# Editing a nanobody against a Gimesia protein

The target is a carboxypeptidase regulatory-like domain-containing protein from Gimesia.

Target sequence: MKIISFEKKIVCCLLVLAGLTGCSGGQSLPDLTSVTGSVILDGSPLPSANVLFQPQQGKTAFAMTDENGKFELMYNQDSTGATPGSYTVKISKEKNPEEPGNELLPAKYNEKSTLSADVKADQENDFQFDLTSK

Starting nanobody, numbered sequentially along the chain: QVQLVESGGGLVQAGGSLRLSCAASGFTISTKQTWWYRQAPGKEREWVAAIYNEYDFTWYADSVKGRFTISRDNAKNTVYLQMNSLKPEDTAVYYCNVRNFGFTSSSENYWGQGTQVTVSA

Here is the predicted structure of the unmutated complex.
């Protein structure tokens, strides 16, 4: 079952507000499916982490985890979800706000990621990434 | 010669607007991430906005969401920060940072020198 209701709410360009232009989605979206998940580091939720779902071909999707370490994947600025397929997942977080550019997480979760996810059509796609700091 | 140059800072009254620019030379920003940070006197440096240039994604800190807009012009190799409805609490030095995905210790983590924004009550 394909559920794309989130994308429709976000993508609508508001003709009514401007009076001059309509909701003119000049681009058609691919078939998107909802993707949610969580990131845990050493047994605790990891907030404000960047999550990247990178396919072999096509558009990379992105999210940032909330205060509870949970995320909802974004296909673009206006639409949530991702196309079905296999993804390399990359997760990163700044180690120290005072010294930006220092990675908190081991390279096996970002530069040299070993994380993956299979996004399936007509199924719930909820992924938990249990990371360790070593 | 890699260079990032911020501009557009200045003095503005509360409720006003400023547009900051971060112009890159010596490399192309379209395949990189651009981040805006700020640091007020006596405070930690904090992230305010980011754009993943290749994927056209933008993110904002809660304190500026709805007021600040990050954008880019790839033809000018420049990223902008439009700051509206400015508050005295937005007073800080603003820095742009350009890097690859992740926060590695790679030499490809580039910083500008900063531009002062002062918002008077």
């Amino acid at each position: 079952m394909k559920i794309i209701s989130f994308e429709k709410k976000i993508v609508c360009c508001l003709l009514v507000l401007a009076g001059l232009t309509g909701c003119s989605g000049g681009q058609s979206l691919p078939d998107l499916t909802s993707v949610t998940g969580s990131v845990i580091l050493d047994g605790s939720p990891l907030p404000s982490a960047n999550v990247l779902f990178q396919p072999q071909q096509g558009k990379t999707a992105f999210a940032m985890t909330d205060e509870n370490g949970k995320f909802e994947l974004m296909y673009n600025q206006d639409s949530t979800g991702a196309t079905p397929g296999s993804y390399t997942v990359k997760i990163s977080k700044e180690k120290n706000p005072e010294e930006p550019g220092n990675e908190l997480l081991p390279a096996k979760y970002n530069e040299k990621s070993t994380l993956s996810a299979d996004v399936k059509a007509d199924q719930e796609n909820d992924f938990q990434f249990d990371l360790t700091s070593k | 010669q890699v260079q990032l140059v911020e501009s557009g800072g200045g003095l503005v009254q509360a409720g006003g607007s400023l547009r900051l620019s971060c112009a890159a030379s010596g490399f192309t920003i379209s395949t990189k991430q651009t981040w805006w940070y700020r640091q007020a006197p006596g405070k930690e440096r904090e992230w305010v906005a980011a754009i993943y240039n290749e994927y056209d994604f933008t993110w904002y800190a809660d304190s500026v969401k709805g007021r600040f807009t990050i954008s880019r012009d790839n033809a000018k190799n420049t990223v902008y920060l439009q700051m509206n409805s400015l508050k005295p609490e937005d007073t800080a030095v603003y820095y742009c940072n350009v890097r690859n995905f992740g926060f590695t210790s790679s030499s490809e983590n580039y910083w500008g020198q900063g531009t002062q924004v002062t918002v008077s009550a």

All structures and outcomes here are computed predictions, with no measurements behind them.

## The CDR2 and CDR3 loops

The first design pairs Y55F in the nanobody's CDR2 loop with R99Q in CDR3, and ranks lower than the start. Y55 had a backbone hydrogen bond to target K59 and lay against T60, while R99 had no regular partner. The variant cannot be placed reliably, so neither edit can be singled out.

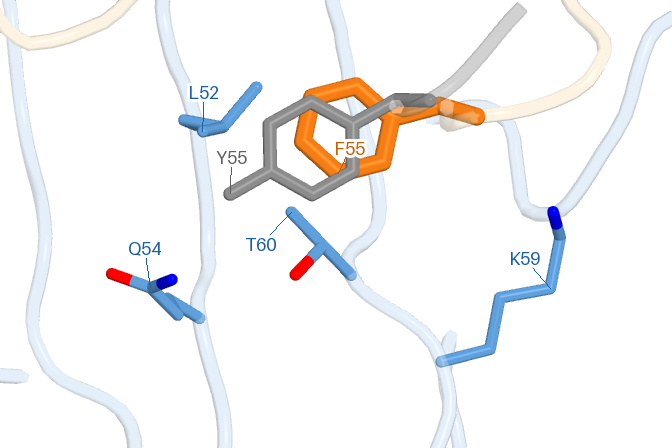
Y55F near target L52, Q54, K59 and T60, with the old side chain gray, the new one orange and target residues blue. Throughout, dashed lines are the polar contacts of just the one model drawn; the text counts only contacts that most of the models share.

T58V in CDR2 with F101I in CDR3 comes out about level. Valine lacks threonine's hydroxyl but still hydrogen-bonds to target Q77 through the backbone. Isoleucine gives up the ring's contacts with target N50, L52, K90 and S92. Perhaps in compensation, binder F103 switches to target L52 and K90, and binder R99 forms a salt bridge with target E94. The start remains the working design.

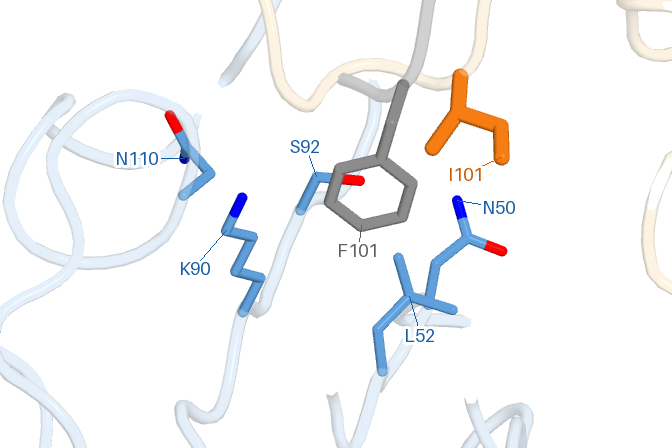
F101I beside target N50, L52, K90 and S92.

Y55F returns with N100K in CDR3, and the pair comes out behind. N100 had no consistent contact to lose, and the new pose is too uncertain to show whether F55 still reaches target K59 and T60.

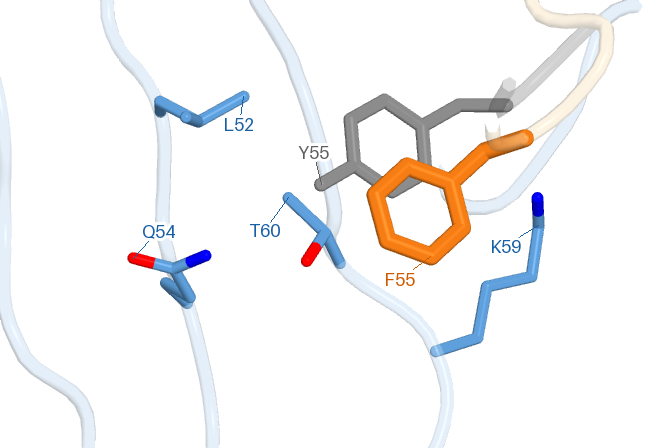
Y55F with target L52, Q54, K59 and T60.

With F101M and G102V, neighbors in CDR3, the design ranks far higher. The flexible methionine meets target F62 in place of the ring's old partners. Glycine only grazed target S92 and E103, whereas valine rests against L52 and N110. The nanobody shifts too: its W47 leaves target M64 for a backbone hydrogen bond to E98, and its W35 and Y37 engage target P97. The pair shares the credit, and this becomes the working design.

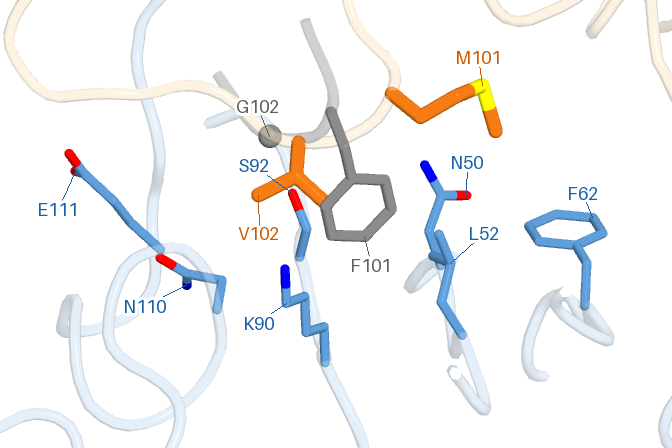
F101M and G102V among target N50, L52, F62 and N110.

## Around the target's strands and flanking loops

Y52L in CDR2 plus N109S in CDR3 ranks far lower, with no dependable pose. Y52 hydrogen-bonded to target N50 and covered F62 and M64, while N109 only skimmed target P100 and G101. That makes Y52L the likelier cause, though it is not tested alone.

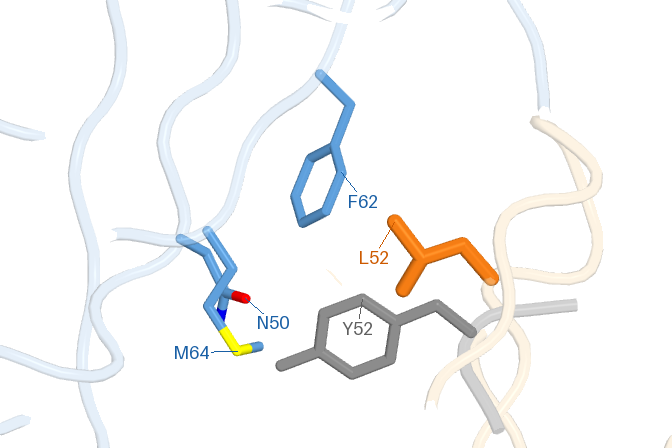
Y52L facing target N50, F62 and M64.

The CDR3 edits V102L and S105P fall far behind in the prediction. Leucine keeps target L52 but loses N110. Proline, which has no backbone NH and restricts loop shape, loses serine's backbone hydrogen bond to target E111. Binder Y55's bond to target T60 also goes, suggesting the disturbance spreads.

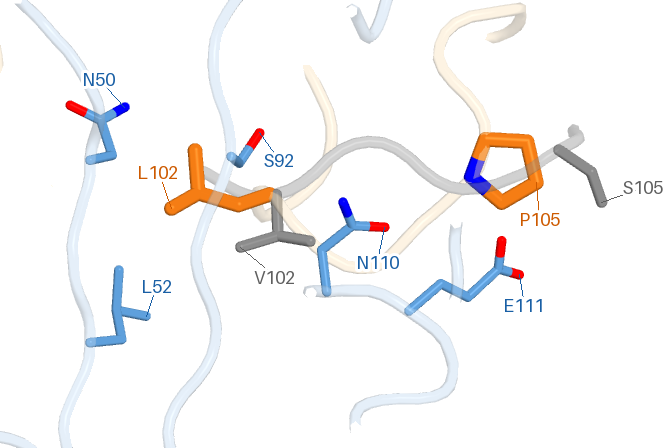
V102L and S105P near target L52, N110 and E111.

Combining Y55Q in CDR2 with S107D in CDR3 ranks far lower and leaves the placement uncertain. Glutamine removes a ring that lay on target F62 and hydrogen-bonded to the T60 backbone. S107 had no lasting contact, but a new negative charge there could also matter.

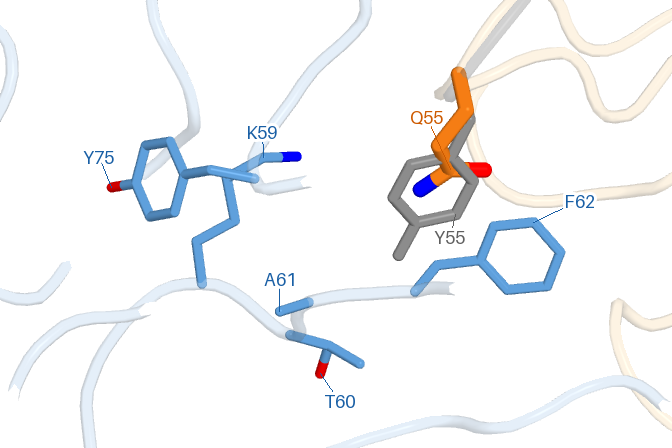
Y55Q laid onto the earlier design's pose, near target K59, T60 and F62.

D56R in CDR2 and N109D in CDR3 also come out far behind. D56 leaned on target Q77, and N109 sat at the fringe of target P100 and G101. Both edits alter charge, but without a trustworthy pose the contacts do not explain the drop.

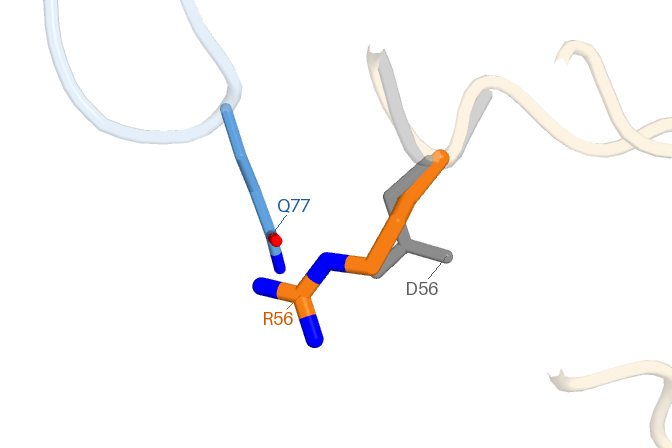
D56R laid onto the earlier design's pose, beside target Q77.

On its own, M101W in CDR3 ranks far lower. Methionine fitted against target F62, and the tryptophan variant finds no convincing position. A rigid double ring is probably too bulky here.

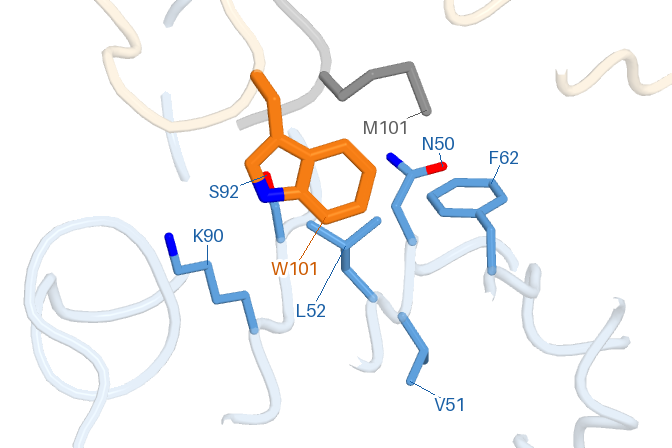
M101W among target N50, L52, F62 and K90.

Further along CDR3, F103K with T104Y lands far behind. F103 lay against target E94 and G101, and T104 against target E111. Lysine might seem suited to such acidic surroundings, yet no reliable complex emerges. Losing the flat ring, crowding position 104, or both could be responsible.

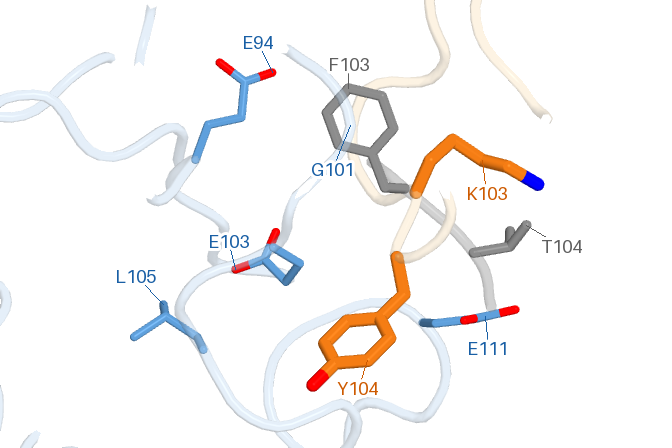
F103K and T104Y near target E94, G101 and E111.

The single CDR3 edit V102A ranks far lower. Alanine loses valine's contacts with target L52 and N110 and merely brushes S92 and E103, as glycine did. The pose moves, breaking the salt bridge between binder E54 and target K59. Valine's branched side chain apparently helps hold the whole nanobody in position.

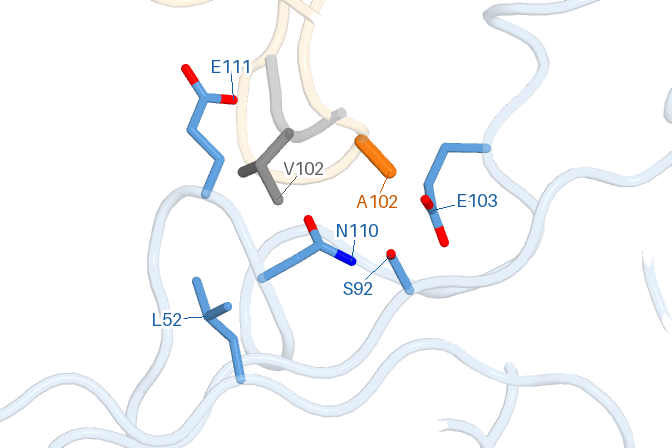
V102A with target L52, S92, E103 and N110.

Y52F, alone in CDR2, puts the design far behind. It removes only the hydroxyl from a residue that hydrogen-bonded to target N50 and contacted F62 and M64, yet the pose becomes unreliable. An aromatic ring here may need that polar anchor to sit well.

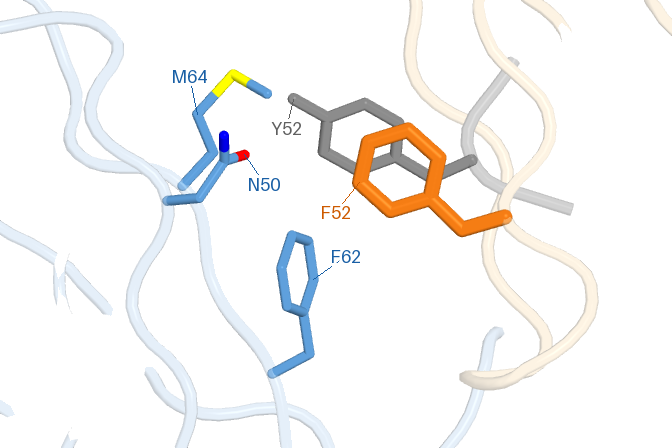
Y52F beside target N50, F62 and M64.

Y55F in CDR2, this time with S105A in CDR3, comes out ahead. Position 55 gives up its hydrogen bond to the target T60 backbone, keeps F62 and gains M74 and N76, a plausible home for a less polar ring. Alanine loses the bond to target E111 and only just reaches E103. Both edits enter the working design. The earlier Y55F designs had other companion edits and the original CDR3 around them, either of which could explain the difference.

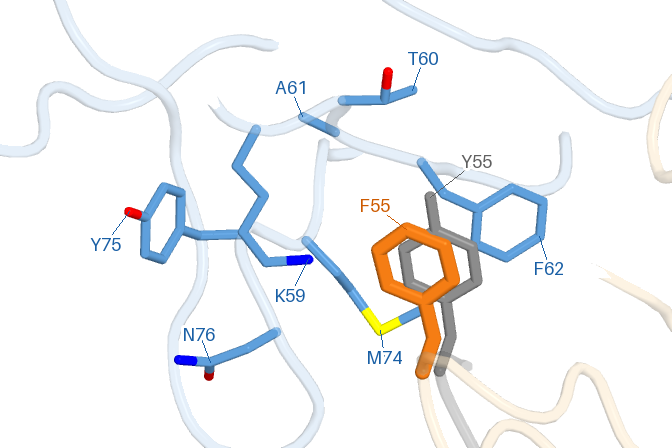
Y55F among target T60, F62, M74 and N76.

## The target loop around E94 and P100

N97M, at the base of CDR3, ranks far lower. Methionine turns a glancing contact with target P100 into a full one, but backbone hydrogen bonds from binder W47 to target E98 and from binder M101 to target N50 disappear. Binder Y52 also leaves target M64. The longer side chain may gain its contact by nudging the rest out of line.

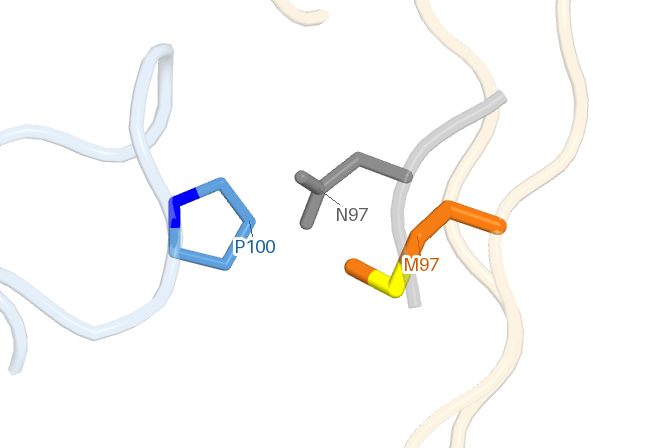
N97M next to target P100.

Nearby in CDR3, R99K comes out far behind as well. Arginine formed a salt bridge with target E94 and lay along P100. Lysine keeps the charge but yields no credible pose, so arginine's reach and flat, hydrogen-bonding head probably matter.

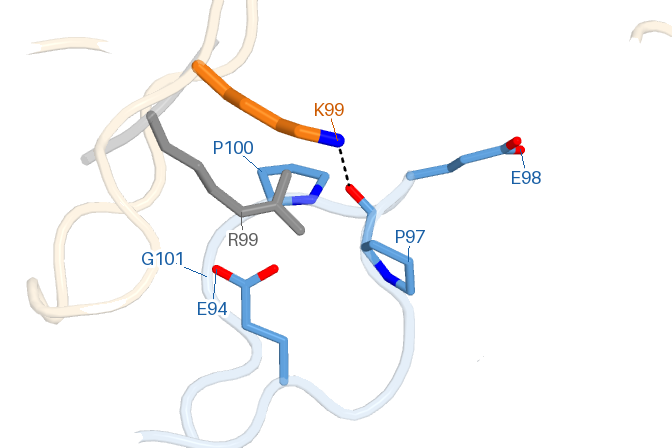
R99K near target E94, P97 and P100.

## The surface around target F62

With Y52I in CDR2, the design ranks far higher and becomes the working design. Isoleucine keeps target F62 while giving up M64 and the hydrogen bond to N50. Binder F55 gains target Y75, and binder V102 loses target L52. The N50 bond is evidently dispensable, and a compact, beta-branched side chain may let CDR2 settle better. Leucine's poor showing could reflect its different branching, its companion edit or the earlier background.

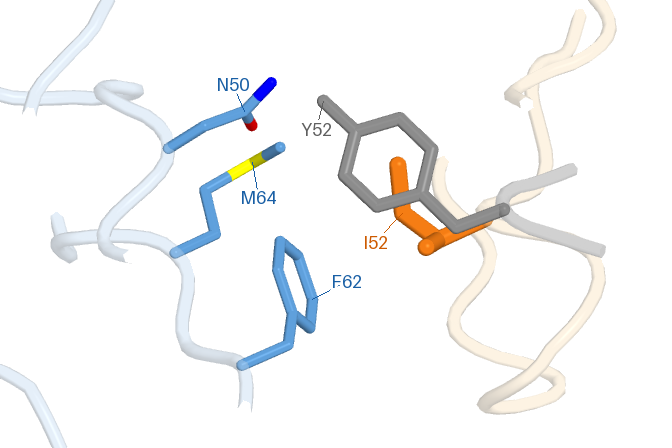
Y52I with target N50, F62 and M64.

N100K and V102P together in CDR3 rank far lower, and the complex cannot be modelled with confidence. N100 had no stable partner, whereas V102 sat against target K90 and N110. Proline may distort the loop, though N100K has now appeared in two losing designs and could share the blame.

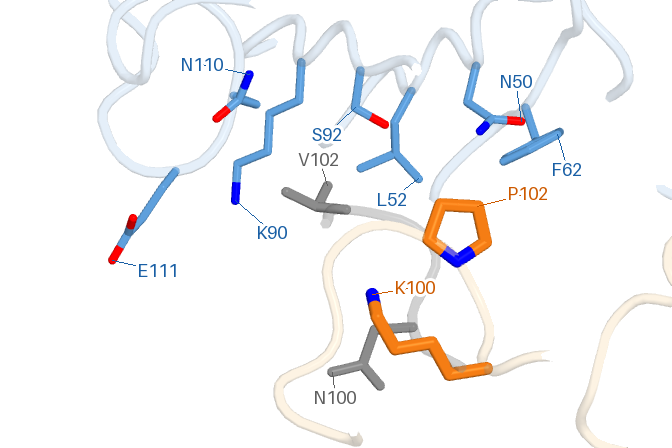
V102P and N100K near target L52, K90 and N110.

F57W in CDR2 with M101Y in CDR3 falls far behind. W57 keeps target M64 and M74, and Y101 keeps target L52 and the backbone bond to N50, but both positions lose F62. Binder F55 also loses target A61 and Y75, although binder V102 regains target L52. The larger rings seem unable to share the space around F62.

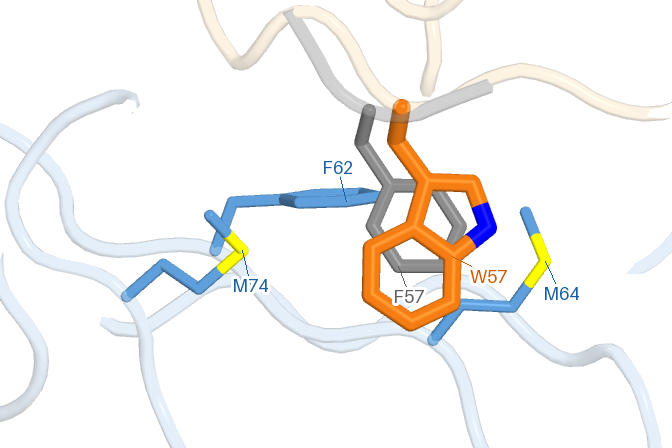
F57W beside target F62, M64 and M74.

## The whole interface

The best design carries Y52I, Y55F, F101M, G102V and S105A. It ranks far higher than the start, and its interface is predicted with confidence.

Final sequence: QVQLVESGGGLVQAGGSLRLSCAASGFTISTKQTWWYRQAPGKEREWVAAIINEFDFTWYADSVKGRFTISRDNAKNTVYLQMNSLKPEDTAVYYCNVRNMVFTASSENYWGQGTQVTVSA

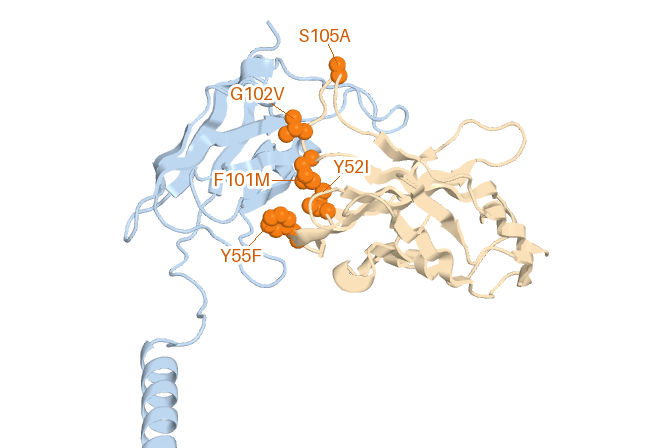
The final complex, with the target pale blue, the binder pale orange and side chains that differ from the start as orange spheres.

The predictions favor a closely fitted hydrophobic cluster around target F62: compact isoleucine at binder position 52, phenylalanines at 55 and 57 that also reach target M74, and flexible methionine at 101. In CDR3 they favor valine at 102, against target K90 and N110, and arginine at 99, salt-bridged to target E94. Binder F103 also lies on that target loop, though it is never edited alone. Around these, the modelled interface keeps binder W35, Y37, W47 and W111 along target P97 to P100, and binder E54 paired with target K59.

The predictions disfavor tryptophan at binder position 101, alanine at 102, methionine at 97, and even the conservative edits R99K and Y52F. Prolines in CDR3 and larger rings at 57 and 101 also come out behind, though only in paired edits. Overall, this target appears to reward side chains of the right shape more than extra bulk or an extra hydrogen bond.